Designing a minibinder against an archaeal M67 peptidase

The target was an M67 family peptidase, or possibly one domain of it, from a Nitrososphaeria archaeon.

Target sequence: MIRIPRRLLDEMLNHLIRAYPEEGCGLLVGRVVDGVRVVERVVPMRNAFNGTRRTRYSIDPLEYMAVEREEAQRGRIVIGVFHSHPDYPAIPSAYDLEHAFPGFTYVIASVSGNEVRGIAAWRLDGVLRRFEQEPMEIVEEGTGLSSRS

Starting binder, 92 residues: MSDFEEPLRAAQEYLAELKRQFRKIPEDDEEGFEEQKMQFAFGFWLFLRNYGDPDEARRRFEELVFDGDSSLDEYAREAMREVLDELRRRRQ

Predicted structure:
Amino acid sequence: MIRIPRRLLDEMLNHLIRAYPEEGCGLLVGRVVDGVRVVERVVPMRNAFNGTRRTRYSIDPLEYMAVEREEAQRGRIVIGVFHSHPDYPAIPSAYDLEHAFPGFTYVIASVSGNEVRGIAAWRLDGVLRRFEQEPMEIVEEGTGLSSRS
Amino acid sequence: MSDFEEPLRAAQEYLAELKRQFRKIPEDDEEGFEEQKMQFAFGFWLFLRNYGDPDEARRRFEELVFDGDSSLDEYAREAMREVLDELRRRRQ
């Protein structure tokens, strides 16, 4: 399960909307608490893909290293990656599968113009080499209680 | 042993997949090769952080990834160099 505060979800989605019609991407930073991945920070990243960015994304490994090391100084880890699918479903592509790191949660949002059409979280099963959908819980501000997405 | 460190095993699986994908890149797809080099650098970093010694991590990475294909080995070597150079800069 991945848990994300509404405010951080909105920050993530705004970044992805601004990247349209290219794939936007970034890092999900936080902690693992009792097997739950708790997002504490969203880190927008530039799409460094060496080709068309409408259907692909990459994160520069040196930029990734910088974020990982800085957040570790604050007791946080990179728990996942988020990216958008401009004008196509929030389902991992074959390319996403071929380039996924098994240790991450992948949050994918389907974006069309300035509209989010869908969002889902995924984890790679390293043995089966396929994505399995992961439950995503959105935490609403002010109540301290979780809500489903 | 049968007891694996989950983070190290995940990095090894990732690198093995990158190697399989590298072999599928058409010879004239320079963008594809540059992208794969970036992915090898990412994989090497994830691999390296599970070792305490960069020289041992480099040696183990070479054993896992290098297979005598000069193109693959050259891109993977360059990827390692980028990561190791960045680590050296940060230790200053």
């Amino acid at each position: 399960m991945i848990r994300i505060p509404r405010r951080l979800l909105d920050e993530m989605l705004n970044h992805l909307i601004r990247a349209y019609p290219e794939e936007g991407c970034g890092l999900l930073v936080g902690r693992v608490v009792d097997g739950v991945r708790v997002v504490e920070r969203v880190v927008p990243m530039r799409n460094a893909f060496n080709g068309t960015r409408r259907t692909r994304y990459s994160i520069d490994p040196l930029e990734y290293m910088a974020v990982e090391r800085e957040e570790a100084q604050r007791g946080r880890i990179v728990i996942g990656v988020f990216h958008s699918h401009p004008d196509y479903p929030a389902i991992p592509s074959a390319y996403d599968l071929e380039h996924a790191f098994p240790g991450f949660t992948y949050v994918i949002a389907s974006v069309s113009g300035n509209e989010v059409r869908g969002i889902a979280a995924w984890r790679l099963d390293g043995v089966l080499r396929r994505f399995e959908q992961e439950p995503m819980e959105i935490v609403e501000e002010g109540t301290g209680l979780s809500s489903r997405s | 042993m049968s007891d694996f460190e989950e983070p190290l095993r995940a990095a090894q699986e990732y690198l093995a997949e990158l190697k399989r994908q590298f072999r599928k890149i058409p010879e004239d797809d320079e963008e594809g090769f540059e992208e794969q080099k970036m992915q090898f650098a990412f994989g090497f970093w994830l691999f390296l952080r599970n070792y305490g010694d960069p020289d041992e991590a480099r040696r183990r990475f070479e054993e896992l990834v290098f297979d005598g294909d000069s193109s693959l080995d050259e891109y993977a070597r360059e990827a390692m160099r980028e990561v190791l150079d960045e680590l050296r800069r940060r230790r200053q």

The site included a target helix spanning Pro61 to Arg69, a stretch from Glu98 to Phe104, a loop around Asn50, and the region near Arg129. Binding was never measured: every structure and outcome here came from prediction.

Replacements always refer to the binder, and the residues they touch belong to the target. Each variant was compared with the reference, the best design so far, initially the starting binder.

Variant 1. We began with p.Glu17Thr, p.Trp45Asp and p.Leu87Met. Glu17 had rested against target Arg129, and Leu87 against Met65. Trp45 had covered Tyr64, Met65 and Arg69 and hydrogen-bonded to Glu68. This variant scored far below the reference, with no reliable placement. Trading a large ring for a negative charge beside Glu68 was one plausible cause.

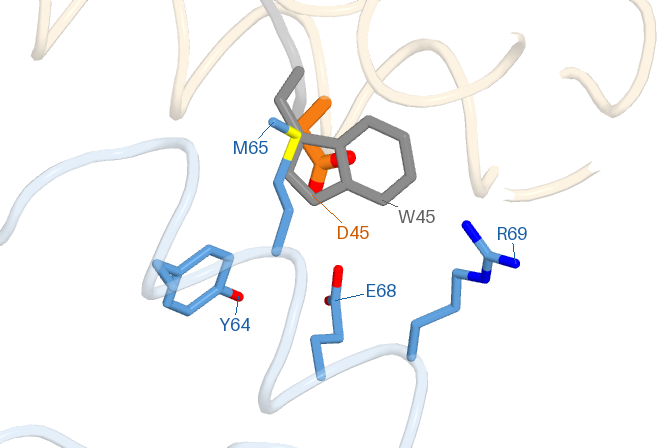
Binder p.Trp45Asp near target Tyr64, Met65, Glu68 and Arg69, with the old side chain gray, the new one orange and target residues blue. Each close-up shows one of several predicted models, with close polar atoms joined by dashes; the text follows the consensus of the predictions, so the two can differ.

Variant 2. Next came p.Glu13Tyr, p.Tyr14Met and p.Leu46Arg. Glu13 had grazed target Pro102 and Gly126, Tyr14 had lain against Ala100 and Phe101, and Leu46 had also met Phe101. The combination was predicted to be very damaging. The model could not settle on a complex, perhaps because two partners of Phe101 changed at once.

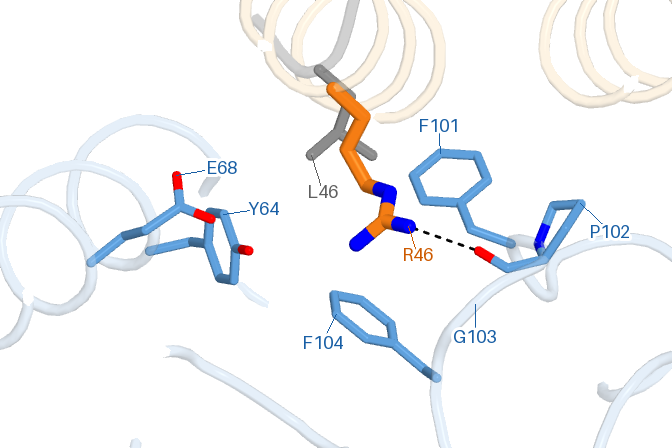
Binder p.Leu46Arg near target Tyr64, Phe101 and Phe104.

Variant 3. In p.Arg49Asp, the outgoing arginine had formed a salt bridge with target Glu68. By the model, binding became far less likely. No dependable pose emerged; the charge reversal probably turned attraction into repulsion.

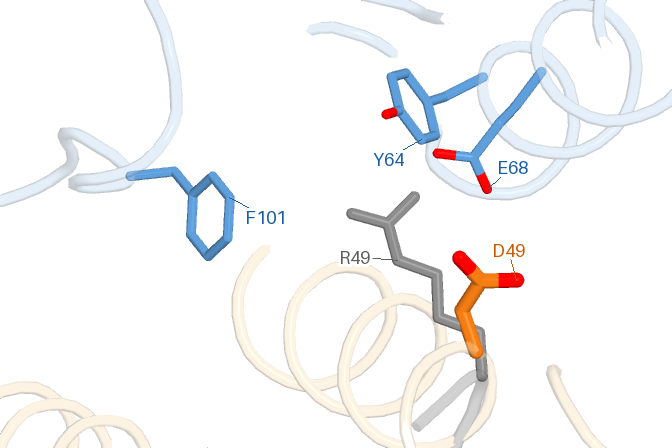
Binder p.Arg49Asp, laid onto the reference pose, near target Tyr64 and Glu68.

Variant 4. Here p.Leu46Tyr and p.Arg49Thr altered the contacts with target Phe101 and Glu68, respectively. The pair was far inferior by the score, and its placement was uncertain. Losing the salt bridge could explain this, although the bulkier tyrosine might have contributed.

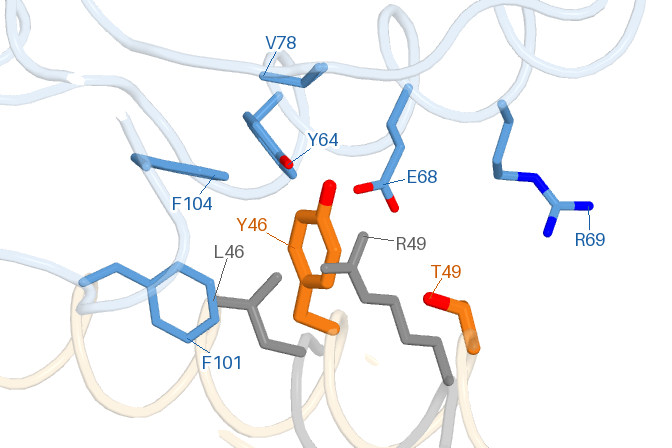
Binder p.Leu46Tyr and p.Arg49Thr, laid onto the reference pose, near target Glu68 and Phe101.

Variant 5. With p.Met38Trp and p.Gln39Ser, we changed helix 2 neighbours that had touched target Pro61 and His99, respectively. The predicted effect was severely harmful, leaving no credible pose. Tryptophan may have been too bulky, or serine too short.

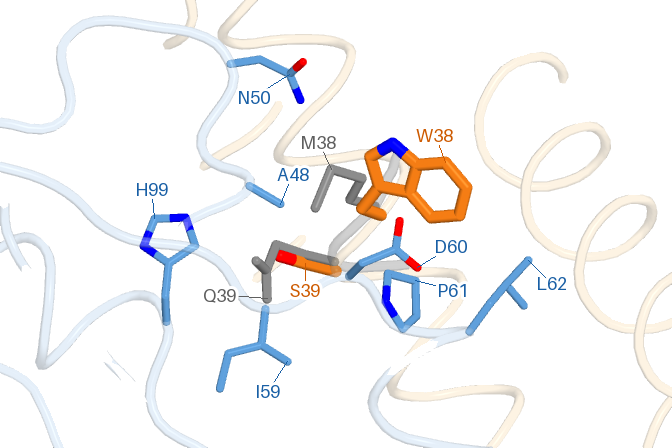
Binder p.Met38Trp and p.Gln39Ser, laid onto the reference pose, near target Pro61 and His99.

Variant 6. The replacement p.Ala10Lys affected a small helix 1 residue lying against target Phe101. It scored far below the reference. The binder could not be placed reliably, suggesting that a long, charged side chain did not fit there.

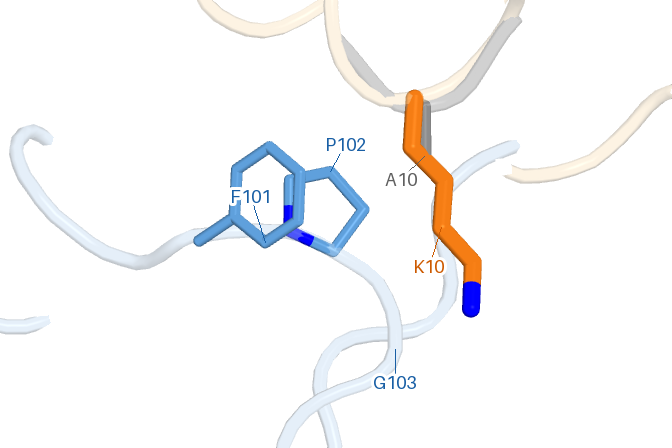
Binder p.Ala10Lys near target Phe101, Pro102 and Gly103.

Variant 7. We then combined p.Gln21Thr, p.Glu34Gln and p.Met38Arg. Gln21 had contacted target Glu98, Glu34 had brushed Asn50, and Met38 had leaned on Pro61. The result was inferior by the score. The binder shifted: Thr21 met Ala72, Gln34 had no steady partner, and Arg38 lay against Phe101, Gly103 and Phe104. That brought it near target Arg37 and Arg123, possibly at an electrostatic cost.

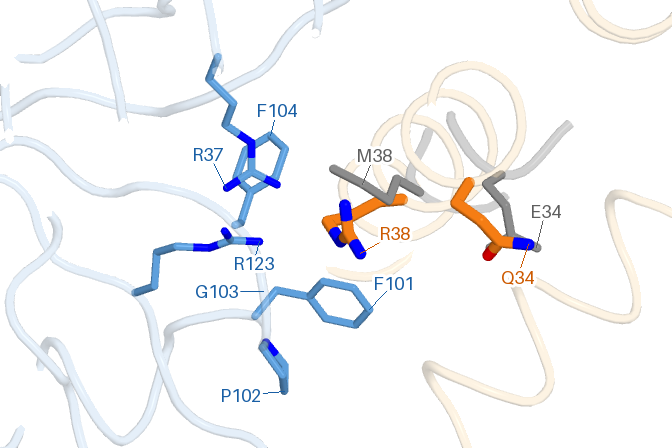
Binder p.Met38Arg and p.Glu34Gln, with the old binder laid onto the new pose, near target Arg37, Phe101 and Arg123.

Variant 8. Alone, p.Glu17Ile changed the residue resting on target Arg129. It was predicted to be highly damaging, and no trustworthy pose remained. A branched hydrocarbon was presumably a poor substitute for an acid beside arginine.

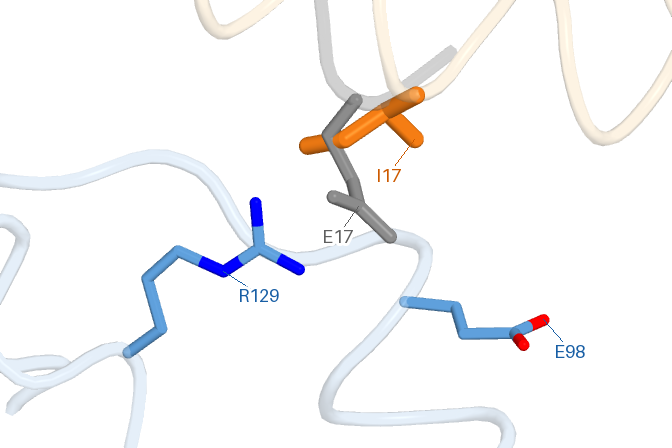
Binder p.Glu17Ile near target Glu98 and Arg129.

Variant 9. Now p.Met38Arg was tested by itself, at the contact with target Pro61. It scored above the reference and was carried forward. Arg38 kept Pro61 and also reached Ala48, forming a backbone hydrogen bond that methionine could not donate, a likely source of the gain. Binder Phe42 picked up Phe101, while Glu35 lost contacts with Phe49 and Asn50. Arginine here therefore did not by itself explain variant 7.

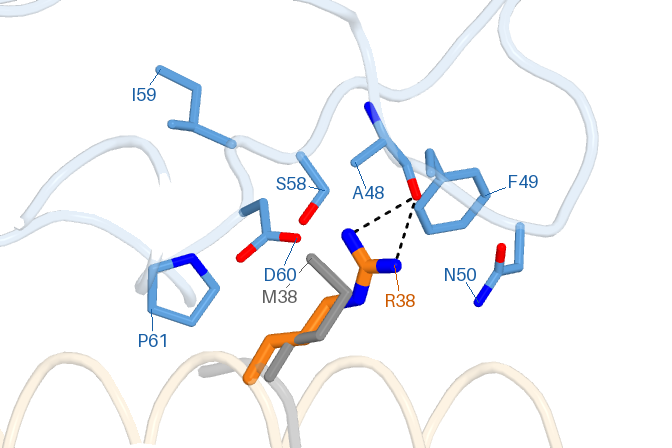
Binder p.Met38Arg near target Ala48, Asn50 and Pro61.

Variant 10. This one carried p.Glu6Arg, p.Tyr14Phe and p.Glu35Asn. Glu6 had lacked a steady partner, Tyr14 had covered target Ala100, Phe101 and Pro102, and Glu35 had hydrogen-bonded to Ser58. It was much less likely to bind, by the model. Without a reliable pose, contacts offered no explanation.

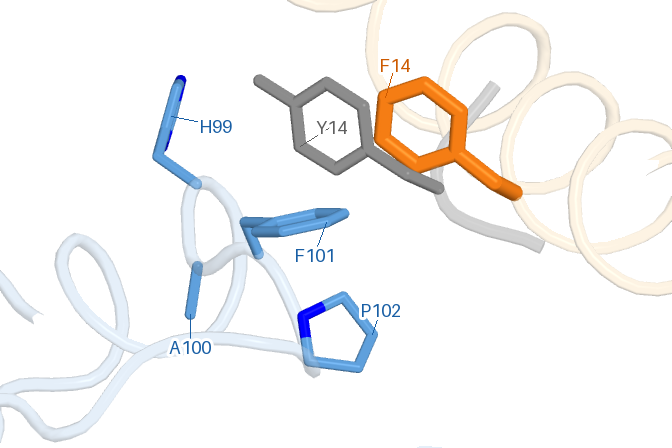
Binder p.Tyr14Phe, laid onto the reference pose, near target Ala100, Phe101 and Pro102.

Variant 11. Two rings changed in p.Phe4Trp and p.Phe42Tyr. Phe4 had touched target Ile77, and Phe42 had nestled among Tyr64, Phe101 and Phe104. The pair was predicted to be harmful. In a different pose, Trp4 had no steady contact, while Tyr42 kept the aromatic partners and added Val81. Its hydroxyl may have suited this nonpolar patch poorly.

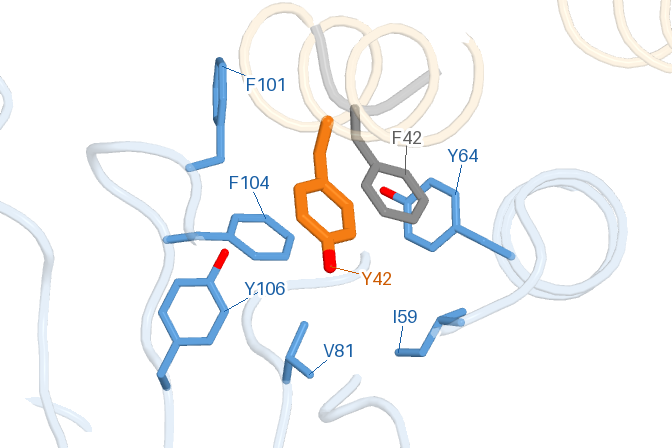
Binder p.Phe42Tyr, with the old binder laid onto the new pose, near target Tyr64, Val81, Phe101 and Phe104.

Variant 12. We paired p.Tyr14Phe with p.Glu17Ile. Tyr14 had lain along target Ala100 to Pro102, and Glu17 now had a salt bridge to Arg129. The variant scored far below the reference. Phe14 kept those contacts, but Ile17 only skimmed Glu98 and Arg129, and binder Phe42 lost Phe101. Given variant 8, removing the acid was the likelier cause.

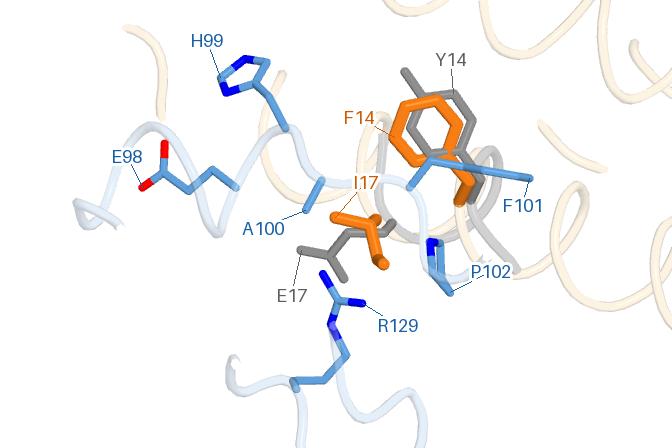
Binder p.Tyr14Phe and p.Glu17Ile near target Phe101, Pro102 and Arg129.

Variant 13. The replacements were p.Glu35Asn, p.Trp45Tyr and p.Arg90Gln. Glu35 had bonded to target Ser58, Trp45 had spanned the helix from Tyr64 to Arg69, and Arg90 had touched Ala66. Superior by the score, this became the reference. Asn35 met Phe49 and hydrogen-bonded to both the side chain and backbone of Asn50. Tyr45 retained Tyr64, Met65 and the bond to Glu68, while Gln90 made a backbone hydrogen bond with Arg69. Binder Ala10 moved from Phe101 to Pro102 and Gly126, and Glu17 lost its salt bridge. Better polar pairing may have helped, but no single replacement could be credited.

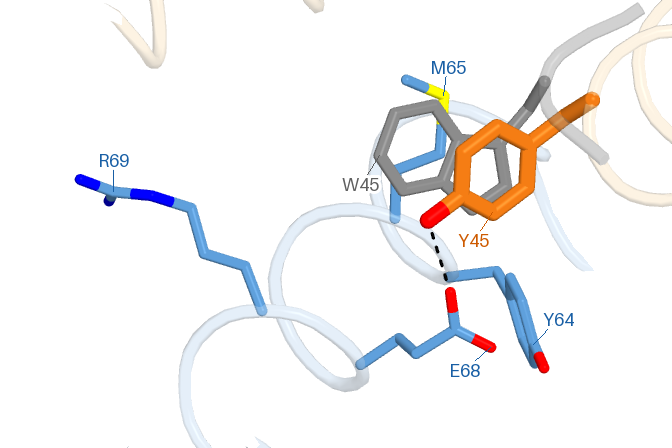
Binder p.Trp45Tyr near target Tyr64, Met65, Glu68 and Arg69.

Variant 14. With p.Ala11Val, we enlarged a residue at the fringe of target Pro102. This was predicted to be tolerated, with essentially no change, so the reference stayed. Valine's contact was equally marginal, which probably explained the indifference.

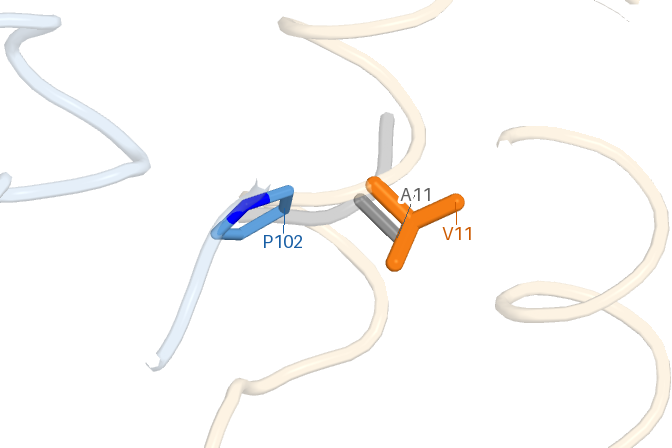
Binder p.Ala11Val near target Pro102.

Variant 15. We combined p.Glu17Ile, p.Leu46Ala and p.Gln90Arg. Glu17 had sat against target Glu98 and Arg129, Leu46 against Tyr64, Phe101 and Phe104, and Gln90 against Arg69. By the model, binding was less likely. Ile17 kept only Arg129, Ala46 kept only Phe101, and Arg90 returned to Ala66. Any of these losses could have mattered.

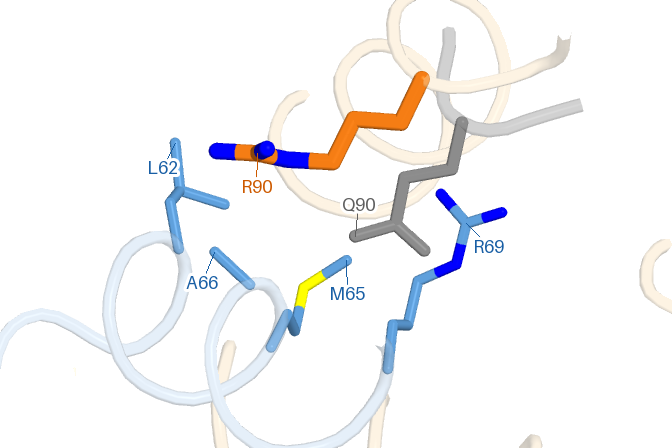
Binder p.Gln90Arg near target Met65, Ala66 and Arg69.

Variant 16. In p.Leu18Ile and p.Glu34Ser, the outgoing residues had only grazed target Glu98 and Asn50, respectively. The pair was predicted to be advantageous and was carried forward. Ile18 settled against Phe101, as did binder Gln39, and Ser34 hydrogen-bonded to Asn50. These gains apparently outweighed the loss of binder Tyr14's contact with Ala100 and Gln36's bond to His99.

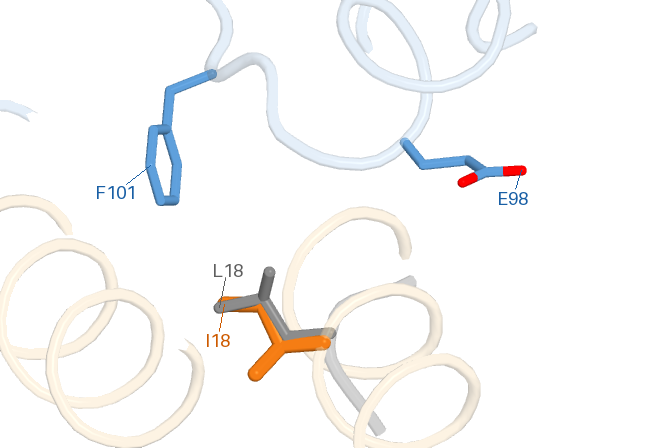
Binder p.Leu18Ile near target Glu98 and Phe101.

Variant 17. Two amides changed in p.Gln39Glu and p.Gln90Arg. Gln39 had touched target Phe101 and hydrogen-bonded to the His99 backbone, while Gln90 had bonded to Met65 and Arg69. The outcome was far inferior by the score. Glu39 merely touched His99, and Arg90 touched Ala66. Binder Glu17 regained its salt bridge, which apparently could not offset the lost hydrogen bonds.

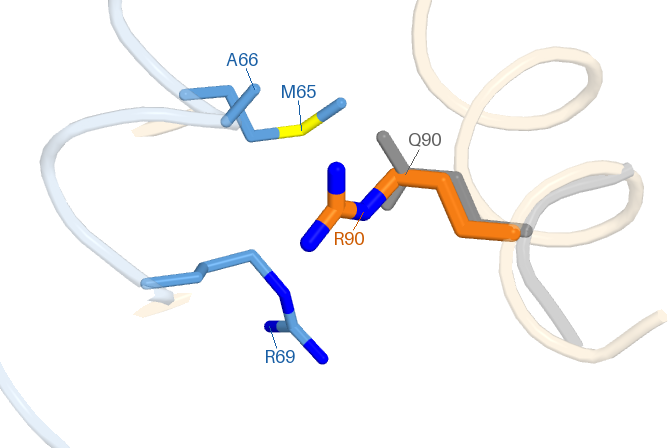
Binder p.Gln90Arg, with the old binder laid onto the new pose, near target Met65, Ala66 and Arg69.

Variant 18. Here we had p.Tyr14Phe, p.Arg23Leu and p.Gln39Glu. Tyr14 had rested on target Phe101 and Pro102, Arg23 had no steady partner, and Gln39 had engaged His99 and Phe101. This scored below the reference. Phe14 moved toward His99 and Ala100, keeping Phe101, and Leu23 made no steady contact. Glu39 again lacked the backbone bond, plausibly because a carboxylate cannot donate one.

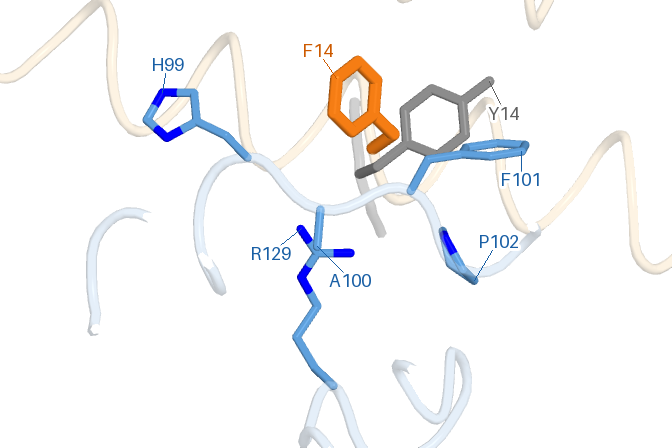
Binder p.Tyr14Phe near target His99, Ala100, Phe101 and Pro102.

Variant 16 was thus the best overall, scoring far above the start, with a confidently predicted interface. It carried p.Leu18Ile, p.Glu34Ser, p.Glu35Asn, p.Met38Arg, p.Trp45Tyr and p.Arg90Gln.

Final binder: MSDFEEPLRAAQEYLAEIKRQFRKIPEDDEEGFSNQKRQFAFGFYLFLRNYGDPDEARRRFEELVFDGDSSLDEYAREAMREVLDELRRQRQ

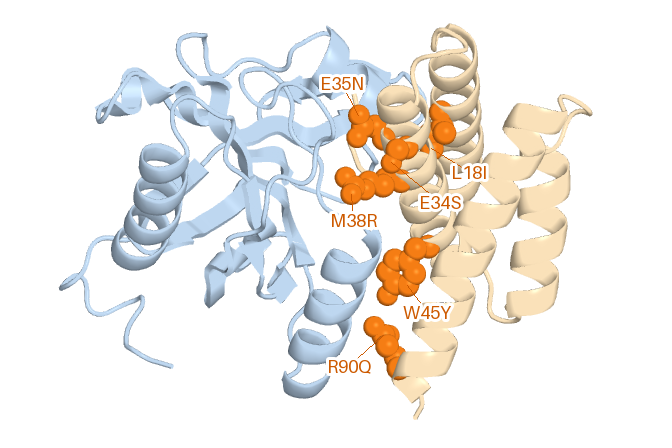
The final complex, with the target pale blue, the binder pale orange, and side chains differing from the start as orange spheres.

So what did this target want? The predictions favored nonpolar packing around target Phe101, supplied by binder Tyr14, Ile18, Phe42 and Leu46. Along the target helix, they favored a hydrogen-bonding aromatic at binder position 45 and a positive charge at 49 facing Glu68. Around that core, they favored polar partners: binder Arg38 for the Ala48 backbone, Ser34 and Asn35 for Asn50, Gln39 for His99, and Gln90 for Met65 and Arg69. Apart from Arg38 and Arg49, these preferences rested on combined replacements.

Single replacements argued most clearly against lysine in place of the small residue at binder position 10, isoleucine in place of the acid at 17, and aspartate at 49. More tentatively, the predictions disfavored acids at 39 and 45, arginine at 90, phenylalanine at 14, and departures from leucine at 46.